The target was the stAR-related lipid transfer protein 6-like from Enteropneusta: MADYKAIAGETIRIVLNYVDDDEWTVHKTTKEGKVSYKKSREWDGYVYRIDTTMDCSPRTAQEIVFNKDKHLKWNKNQKEITILKTIEEGCEVRHSSSPSAMMGLISPRDFCNIFGTASFPEKDLIIVYYQTVQYETCPPRDKYVRAINYPSGTVIFPIEGEPDKCKAVVITQFDAKLRPKSLAEKFYPSVLLEYGMAMRKGAVTCA

The starting binder was a nanobody (VHH): DVQLQASGGGSVQAGGSLRLSCVASQNIFKAINMGWYRQVPGSQRERVALIRNKATSYAGSVEGRFTISRDNAKNSIYLQMNNLKPEDSAVYYCRARDIPDYWGQGTQVTVSS

Backbone model:
Amino acid sequence: MADYKAIAGETIRIVLNYVDDDEWTVHKTTKEGKVSYKKSREWDGYVYRIDTTMDCSPRTAQEIVFNKDKHLKWNKNQKEITILKTIEEGCEVRHSSSPSAMMGLISPRDFCNIFGTASFPEKDLIIVYYQTVQYETCPPRDKYVRAINYPSGTVIFPIEGEPDKCKAVVITQFDAKLRPKSLAEKFYPSVLLEYGMAMRKGAVTCA
Amino acid sequence: DVQLQASGGGSVQAGGSLRLSCVASQNIFKAINMGWYRQVPGSQRERVALIRNKATSYAGSVEGRFTISRDNAKNSIYLQMNNLKPEDSAVYYCRARDIPDYWGQGTQVTVSS
């Protein structure tokens, strides 16, 4: 029987450790954001980091990332999100799916994730976290390639004196089951930069 | 464009104290965090202490001996180093983690037996 509270706590710990990690390889820096990567400690692949500034309050950033309807408005990598179970306030089991890609050549992916949010005033941050779990009413389906999110999240930092802005660090690691892995990994930094830009835009348009 | 200037290094005997300062050309507290790092020649920089608003964290090797602090009015962070040991000898650097990262010039700390 899965202990979702323990899984959530471990996910948060792993993500916050990555936020403070050094020795990232920077792929690209623009005035709006930075995408970096390093070898993952959780799986045989990379963990990616997106640093950006958002033109909204920390609470608004939390909401546009956590709320499923708002998330779908800005994140074009997801087509549907269904809440399967509420574990506790701010912590859910979700099924989500992606659209097909490359004009139908890449089959849609799906995920079964714990997806939650927490505030840590003593650390002056908010996190929206997620990780793939096994859930009895969410078995793999023929329509989708079942993908995996390893411990991931968006960490939101208030900016002192600027209540209508915040900083965000996205830590994301996943196996989308695209093969060969080395070819897929060449495209991920660009896709993730676009994700970060979409999230910034959502801070204004989806609030 | 942010410029960071670290100072306050010097030579002390083991058991002594030093206070490092890092002054920024503009508001450094918009960064994700600020911190102190140190480097011995031939090694990678290692993290010593981080601060973000009220939150602080430290490397295990300096636990209870070093204190990071900030002064918003002076755009500065500090590292109070007490009970210094020879293994604390290094060049100390301050950093503002932002887009992009900003690093100060180093300040040498030398602790003799």

The target site combined an acidic stretch (Asp20 to Asp22), strand residues including Lys34, Phe157 and Lys167, a loop bearing Glu160 and Glu162, and the patch around Lys123 and Asp124. Numbering is sequential along each chain and follows no antibody scheme. All structures and outcomes here were predicted by computation, not measured.

## Mutant 1: Ala55 and Arg97

The nanobody received Ala55→Leu in CDR2 and Arg97→His in CDR3. Ala55 had packed on target Lys123. Arg97 had formed a salt bridge with target Asp22 and hydrogen bonds to the Val19 and Asp21 backbone, while lying near the like-charged Arg49. The pair was computed to be unfavorable. Leu55 additionally reached target Glu122, but His97 made only a backbone hydrogen bond to target Lys167, and binder Lys30 lost its own. The missing polar contacts may have outweighed the extra packing.

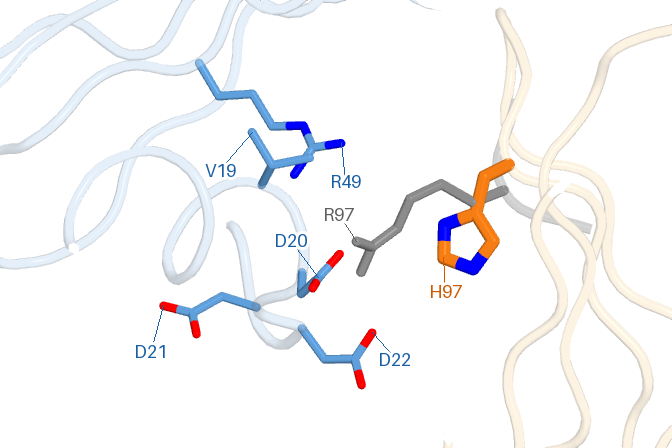
Arg97→His beside target Val19 to Asp22 and Arg49, with the old side chain gray, the new one orange and target residues blue. Each close-up shows one of several predicted models, with close polar atoms joined by dashes; the description keeps to bonds found in a majority of the models.

## Mutant 2: Lys30 and Asp98

Lys30→Asn (CDR1) accompanied Asp98→Phe (CDR3). Lys30 had engaged target Ile159, Glu162 and Lys167, while Asp98 had paired with target Lys167 and made a backbone hydrogen bond to Lys34. The computed effect was strongly unfavorable. Both new residues hardly met the target, and binder Ile32 left target Phe157, although binder Asn53 gained a hydrogen bond to the target's Pro158 backbone. Removing two salt bridges probably loosened this region.

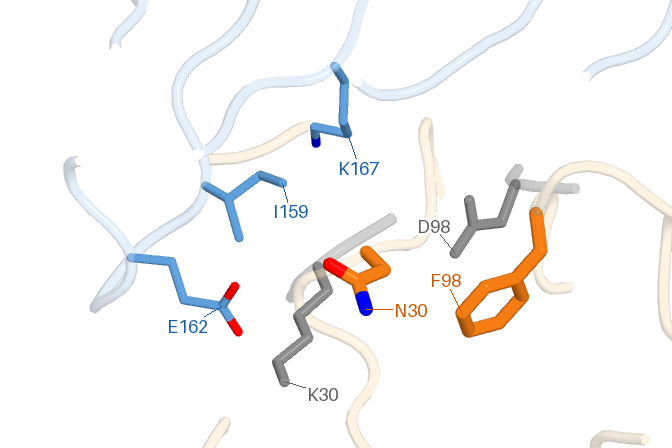
Lys30→Asn and Asp98→Phe with target Ile159, Glu162 and Lys167.

## Mutant 3: Leu50 and Arg97

Leu50→Ile altered a CDR2 residue resting on target Asp20, and Arg97→Leu replaced a partner of target Asp22. Together they were computed to be highly unfavorable, and no reliable binding arrangement emerged. Leucine cannot make arginine's side-chain polar contacts, and isoleucine branches closer to the backbone than leucine; either could have mattered.

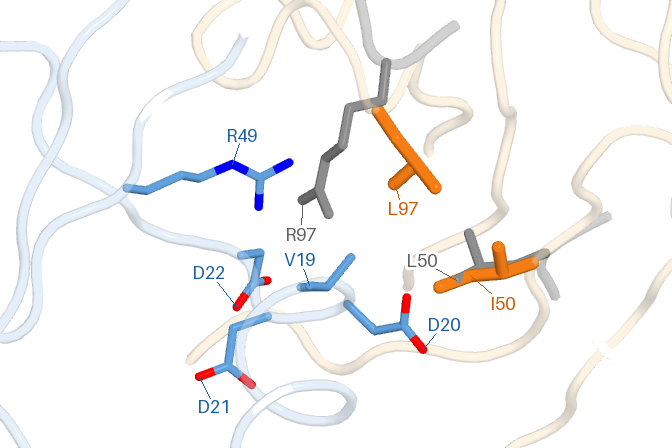
Arg97→Leu and Leu50→Ile with target Val19 to Asp22 and Arg49.

## Mutant 4: Arg97

The single swap Arg97→Lys kept a positive charge where arginine had bonded to target Val19, Asp21 and Asp22. It was computed to be unfavorable. Lysine retained the Asp22 salt bridge and the proximity to target Arg49, but its backbone partners became Asp20 and Asp21. Charge alone evidently did not reproduce arginine's contribution, perhaps because lysine has different hydrogen-bonding geometry.

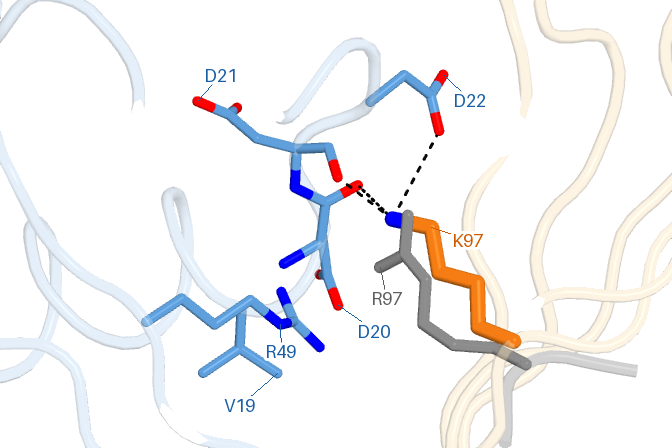
Arg97→Lys beside target Val19 to Asp22 and Arg49.

## Mutant 5: Leu50 and Arg52

Leu50→Gly and Arg52→Glu changed CDR2 residues that had packed on target Asp20 and Phe157, respectively. This combination was computed to be very unfavorable, leaving the nanobody's placement uncertain. Glycine removed a packing side chain, while glutamate plausibly introduced repulsion near the acidic stretch.

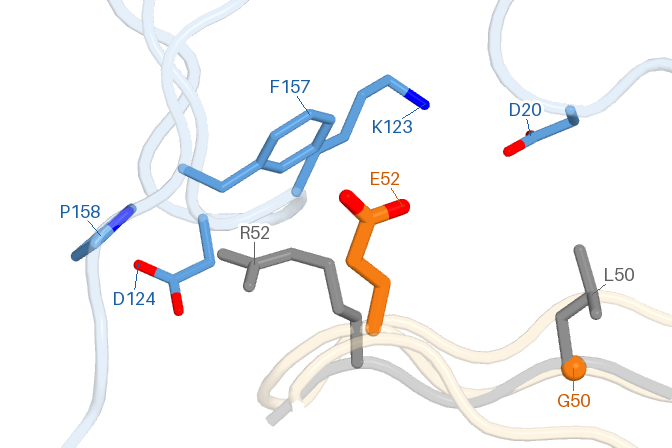
Arg52→Glu and Leu50→Gly overlaid on the earlier pose, with target Asp20, Lys123, Asp124, Phe157 and Pro158.

## Mutant 6: Arg52 and Ile99

Arg52→Ala was combined with Ile99→Val in CDR3. Arg52 had lain against target Phe157, and Ile99 against target Gly33, Asp51 and Thr52. The calculation rated the mutant strongly unfavorable and found no dependable pose. Both swaps shortened side chains, possibly leaving two patches underfilled.

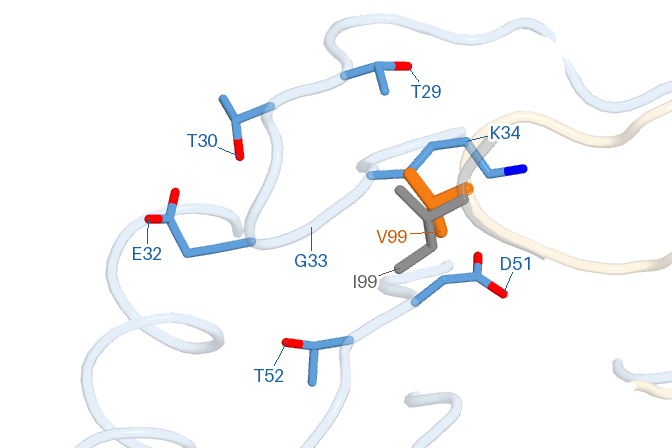
Ile99→Val overlaid on the earlier pose, with target Thr29, Thr30, Glu32 to Lys34, Asp51 and Thr52.

## Mutant 7: Ala31 and Arg97

Ala31→Tyr changed a CDR1 residue that had just brushed target Lys167, while Arg97→Tyr replaced the arginine bonded to target Val19, Asp21 and Asp22. The result was computed to be unfavorable. Tyr31 found no stable partner, and Tyr97 only grazed Asp22. Neither ring replaced the lost bonds, though the cost could not be assigned to either swap.

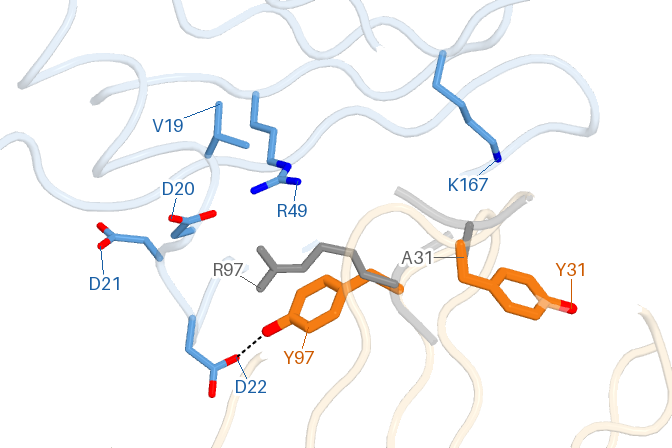
Arg97→Tyr and Ala31→Tyr with target Val19 to Asp22, Arg49 and Lys167.

## Mutant 8: Leu50 and Asp98

Leu50→Lys and Asp98→Gly replaced residues touching target Asp20 and target Lys34 and Lys167, respectively. An unfavorable effect was computed. Lys50 formed a salt bridge and a hydrogen bond with Asp20, and binder Arg47 and Ile99 gained packing on target Asp22 and Lys34. Gly98 kept the backbone bond to Lys34 but lost the Lys167 salt bridge. That loss, or glycine's flexibility, may have outweighed the gains.

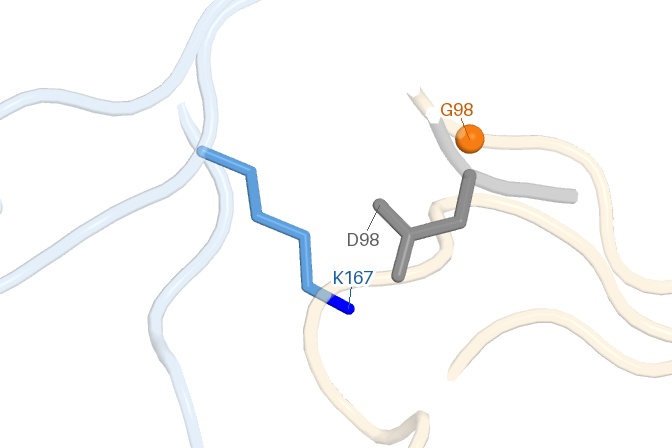
Asp98→Gly beside target Lys167.

## Mutant 9: Asn33

Asn33→Ser shortened a CDR1 residue in marginal contact with target Asp20. The swap was computed to be favorable, and this mutant became the current lead. Ser33 had no persistent target contact, but binder Arg47 gained packing on target Asp22, and binder Ile99 a backbone hydrogen bond to target Lys34. The benefit was probably indirect, with the smaller residue letting its neighbors settle.

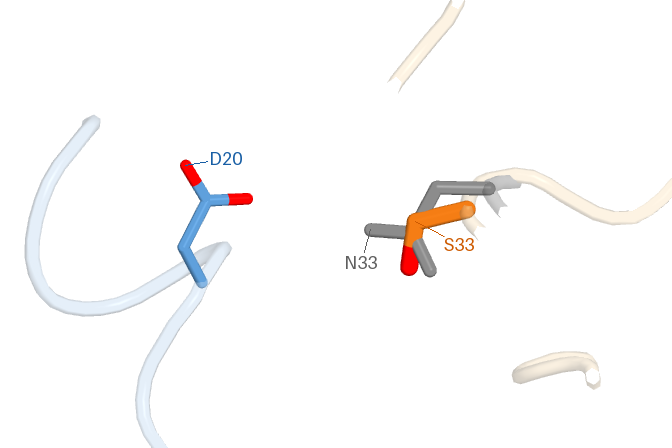
Asn33→Ser near target Asp20.

## Mutant 10: Asp101

Asp101→Arg reversed a CDR3 charge. The aspartate only grazed target Lys34 in the current lead, though it had formed a salt bridge with it at the start. This swap alone was computed to be strongly unfavorable, with no trustworthy pose. A long, positive side chain was likely a poor neighbor for that lysine.

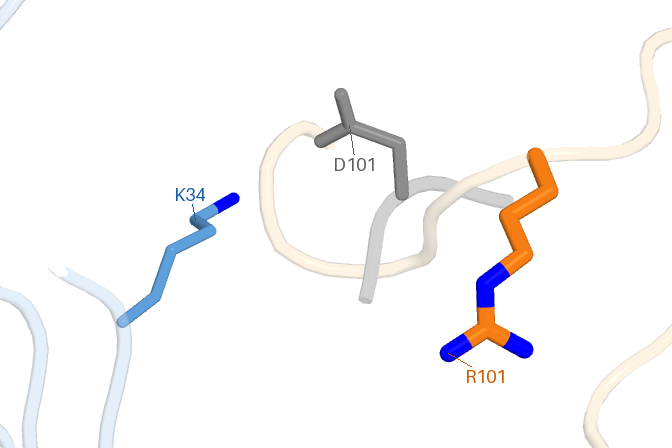
Asp101→Arg overlaid on the earlier pose, beside target Lys34.

## Mutant 11: Arg95 and Ile99

Arg95→Tyr and Ile99→Leu both lay in CDR3. Arg95 had paired with target Asp22, and Ile99 had touched target Gly33, Lys34, Asp51 and Thr52. Relative to the current lead, the mutant was computed to be unfavorable. Leu99 exchanged Thr52 for Glu32, Tyr95 made no lasting contact, and binder Arg97 also lost its Asp22 salt bridge. Weaker charge pairing at Asp22 was a plausible cause.

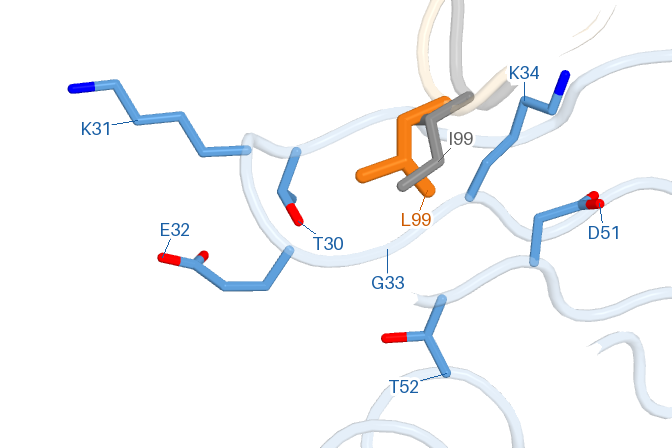
Ile99→Leu with target Thr30 to Lys34, Asp51 and Thr52.

## Mutant 12: Phe29 and Arg97

Phe29→Ser changed a CDR1 residue without a steady target partner, and Arg97→Tyr again removed bonds to target Val19, Asp21 and Asp22. The pair was computed to be favorable and was carried forward with Ser33. Ser29 packed on target Glu160, while Tyr97 scarcely reached Asp22. Elsewhere, binder Lys30 lost its Ile159 packing, Arg47 its Asp22 salt bridge and Ile99 its Lys34 hydrogen bond.

The contacts did not readily explain the gain. Relief of repulsion from target Arg49 may have helped, but Tyr97 had also appeared in mutant 7, so the accompanying residues evidently mattered.

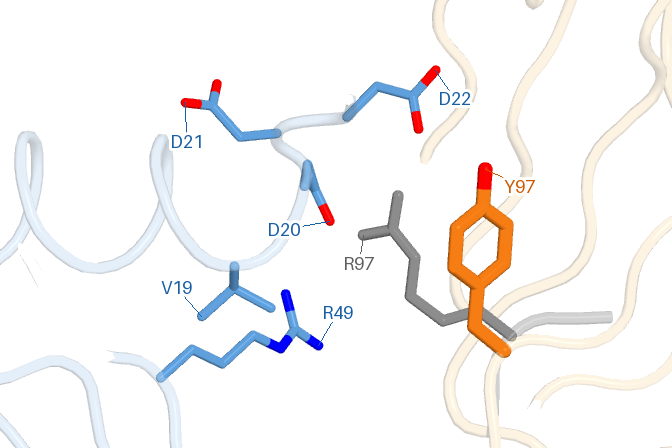
Arg97→Tyr beside target Val19 to Asp22 and Arg49.

## Mutant 13: Pro100 and Asp101

Pro100→Ala and Asp101→Glu altered adjacent CDR3 residues. Pro100 had lightly touched target Thr29, and Asp101 once more formed a salt bridge with target Lys34. The computed outcome was highly unfavorable, without a well-defined complex. Since the charge was preserved, the loss of proline's rigidity or glutamate's extra length may have disturbed the loop.

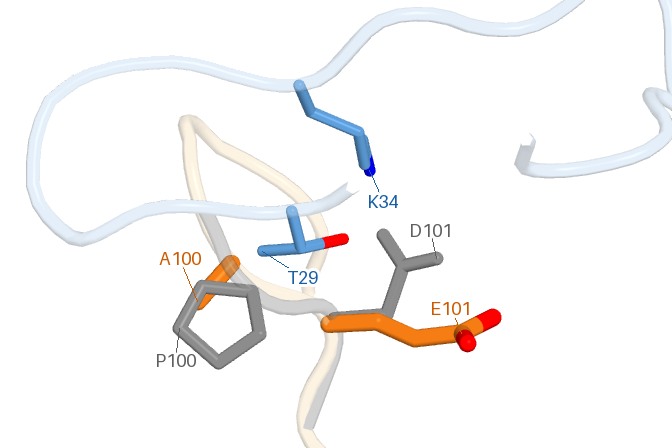
Asp101→Glu and Pro100→Ala overlaid on the earlier pose, with target Thr29 and Lys34.

## Mutant 14: Asn53 and Ser57

Asn53→His and Ser57→Thr were made in CDR2. In the current lead, Asn53 only skimmed target Lys123 and Asp124, and Ser57 had no stable contact. The swaps were computed to be favorable, and both were retained. His53 packed on both target residues, while Thr57 remained uninvolved. The larger ring probably filled this patch better, although it was never tested alone.

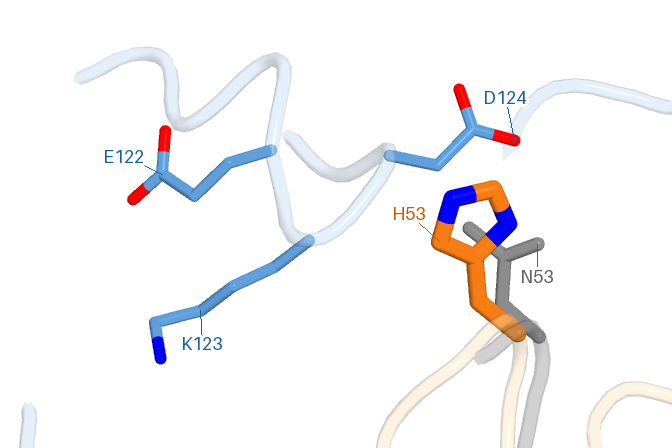
Asn53→His beside target Glu122, Lys123 and Asp124.

## Mutant 15: Arg52 and Pro100

Arg52→Gly was paired with Pro100→Arg. By now, Arg52 packed on target Asp20 and Phe157 and formed a salt bridge with Asp20, whereas Pro100 grazed target Thr29. The mutant was computed to be strongly unfavorable and could not be placed reliably. Losing the side chain spanning those two residues was a likely cause, as was altering the CDR3 backbone.

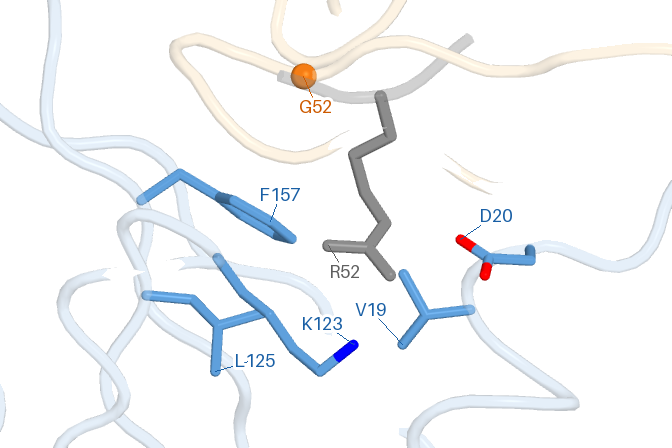
Arg52→Gly with target Val19, Asp20, Lys123, Leu125 and Phe157.

## Mutant 16: Arg52 and Asp101

Arg52→Asn and Asp101→Thr put neutral residues in place of the salt-bridge partners of target Asp20 and Lys34. A large unfavorable effect was computed, and the pose was unresolved. Short polar side chains presumably could not replace the charge pairs or arginine's packing on target Phe157.

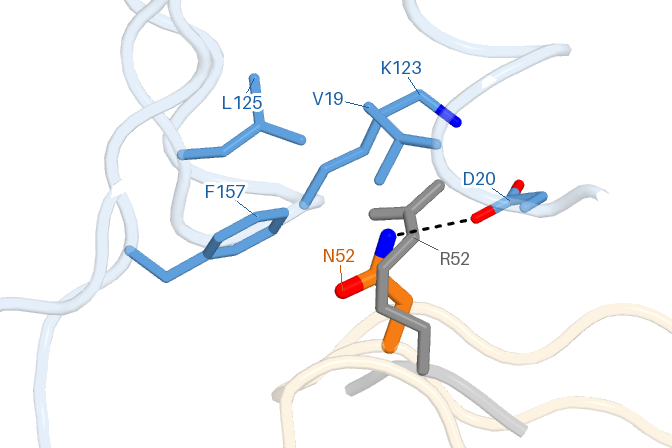
Arg52→Asn with target Val19, Asp20, Lys123, Leu125 and Phe157.

## Mutant 17: Ile32 and His53

Ile32→Glu (CDR1) and His53→Asp (CDR2) introduced two acids. Ile32 had packed on target Phe157 and Lys167, and His53 on target Lys123 and Asp124. They were computed to be very unfavorable together, yielding no credible pose. Glutamate may have been costly to bury against Phe157, and aspartate may have been repelled by Asp124.

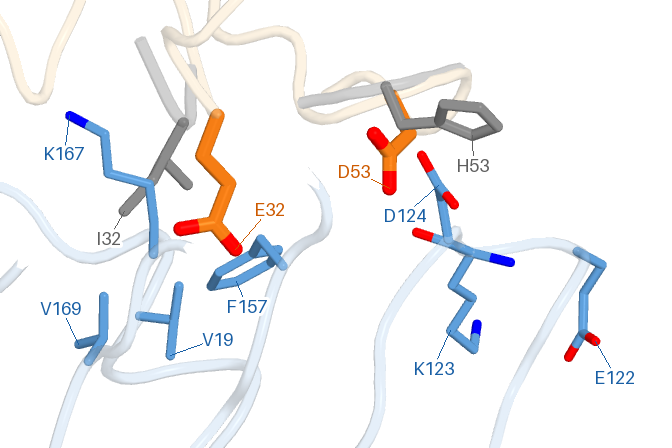
Ile32→Glu and His53→Asp overlaid on the earlier pose, with target Val19, Glu122 to Asp124, Phe157, Lys167 and Val169.

## The resulting design

The best design overall was mutant 14, carrying Phe29→Ser, Asn33→Ser, Asn53→His, Ser57→Thr and Arg97→Tyr. It was computed to be far more favorable than the starting nanobody, with a confidently predicted interface.

Final sequence: DVQLQASGGGSVQAGGSLRLSCVASQNISKAISMGWYRQVPGSQRERVALIRHKATTYAGSVEGRFTISRDNAKNSIYLQMNNLKPEDSAVYYCRAYDIPDYWGQGTQVTVSS

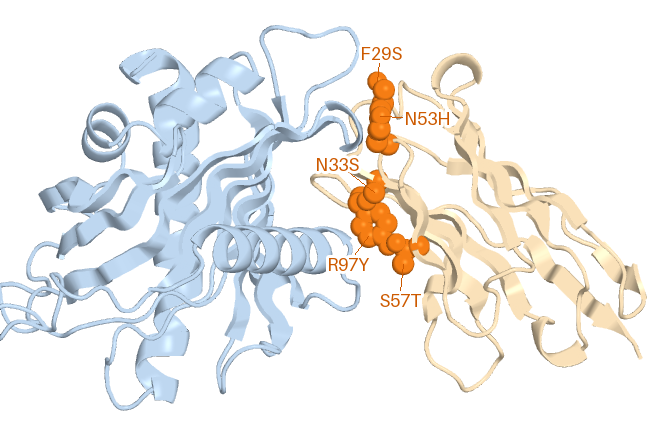
The whole final complex, with the target pale blue, the binder pale orange and side chains differing from the start as orange spheres.

The predictions favored a binder that met the target's charges with opposite ones: Arg52 at target Asp20, Arg95 at Asp22, Lys30 at Glu162, Asp98 at Lys167 and Asp101 at Lys34. They also favored aliphatic packing, with binder Ile32 on target Phe157, Leu50 on Asp20 and Ile99 on Gly33, Asp51 and Thr52. Framework Tyr37, Arg47 and Asn72, never varied, supplied hydrogen bonds to target Asp22, Asp20 and Glu160.

Small serines at binder positions 29 and 33 and histidine at 53 accompanied the predicted gains, while position 97 depended on context. The predictions argued against a positive charge at 101, acids at 32, 52 or 53, and replacing Arg52 or Pro100. Of these warnings, only the first rested on an isolated swap; the others came from paired changes.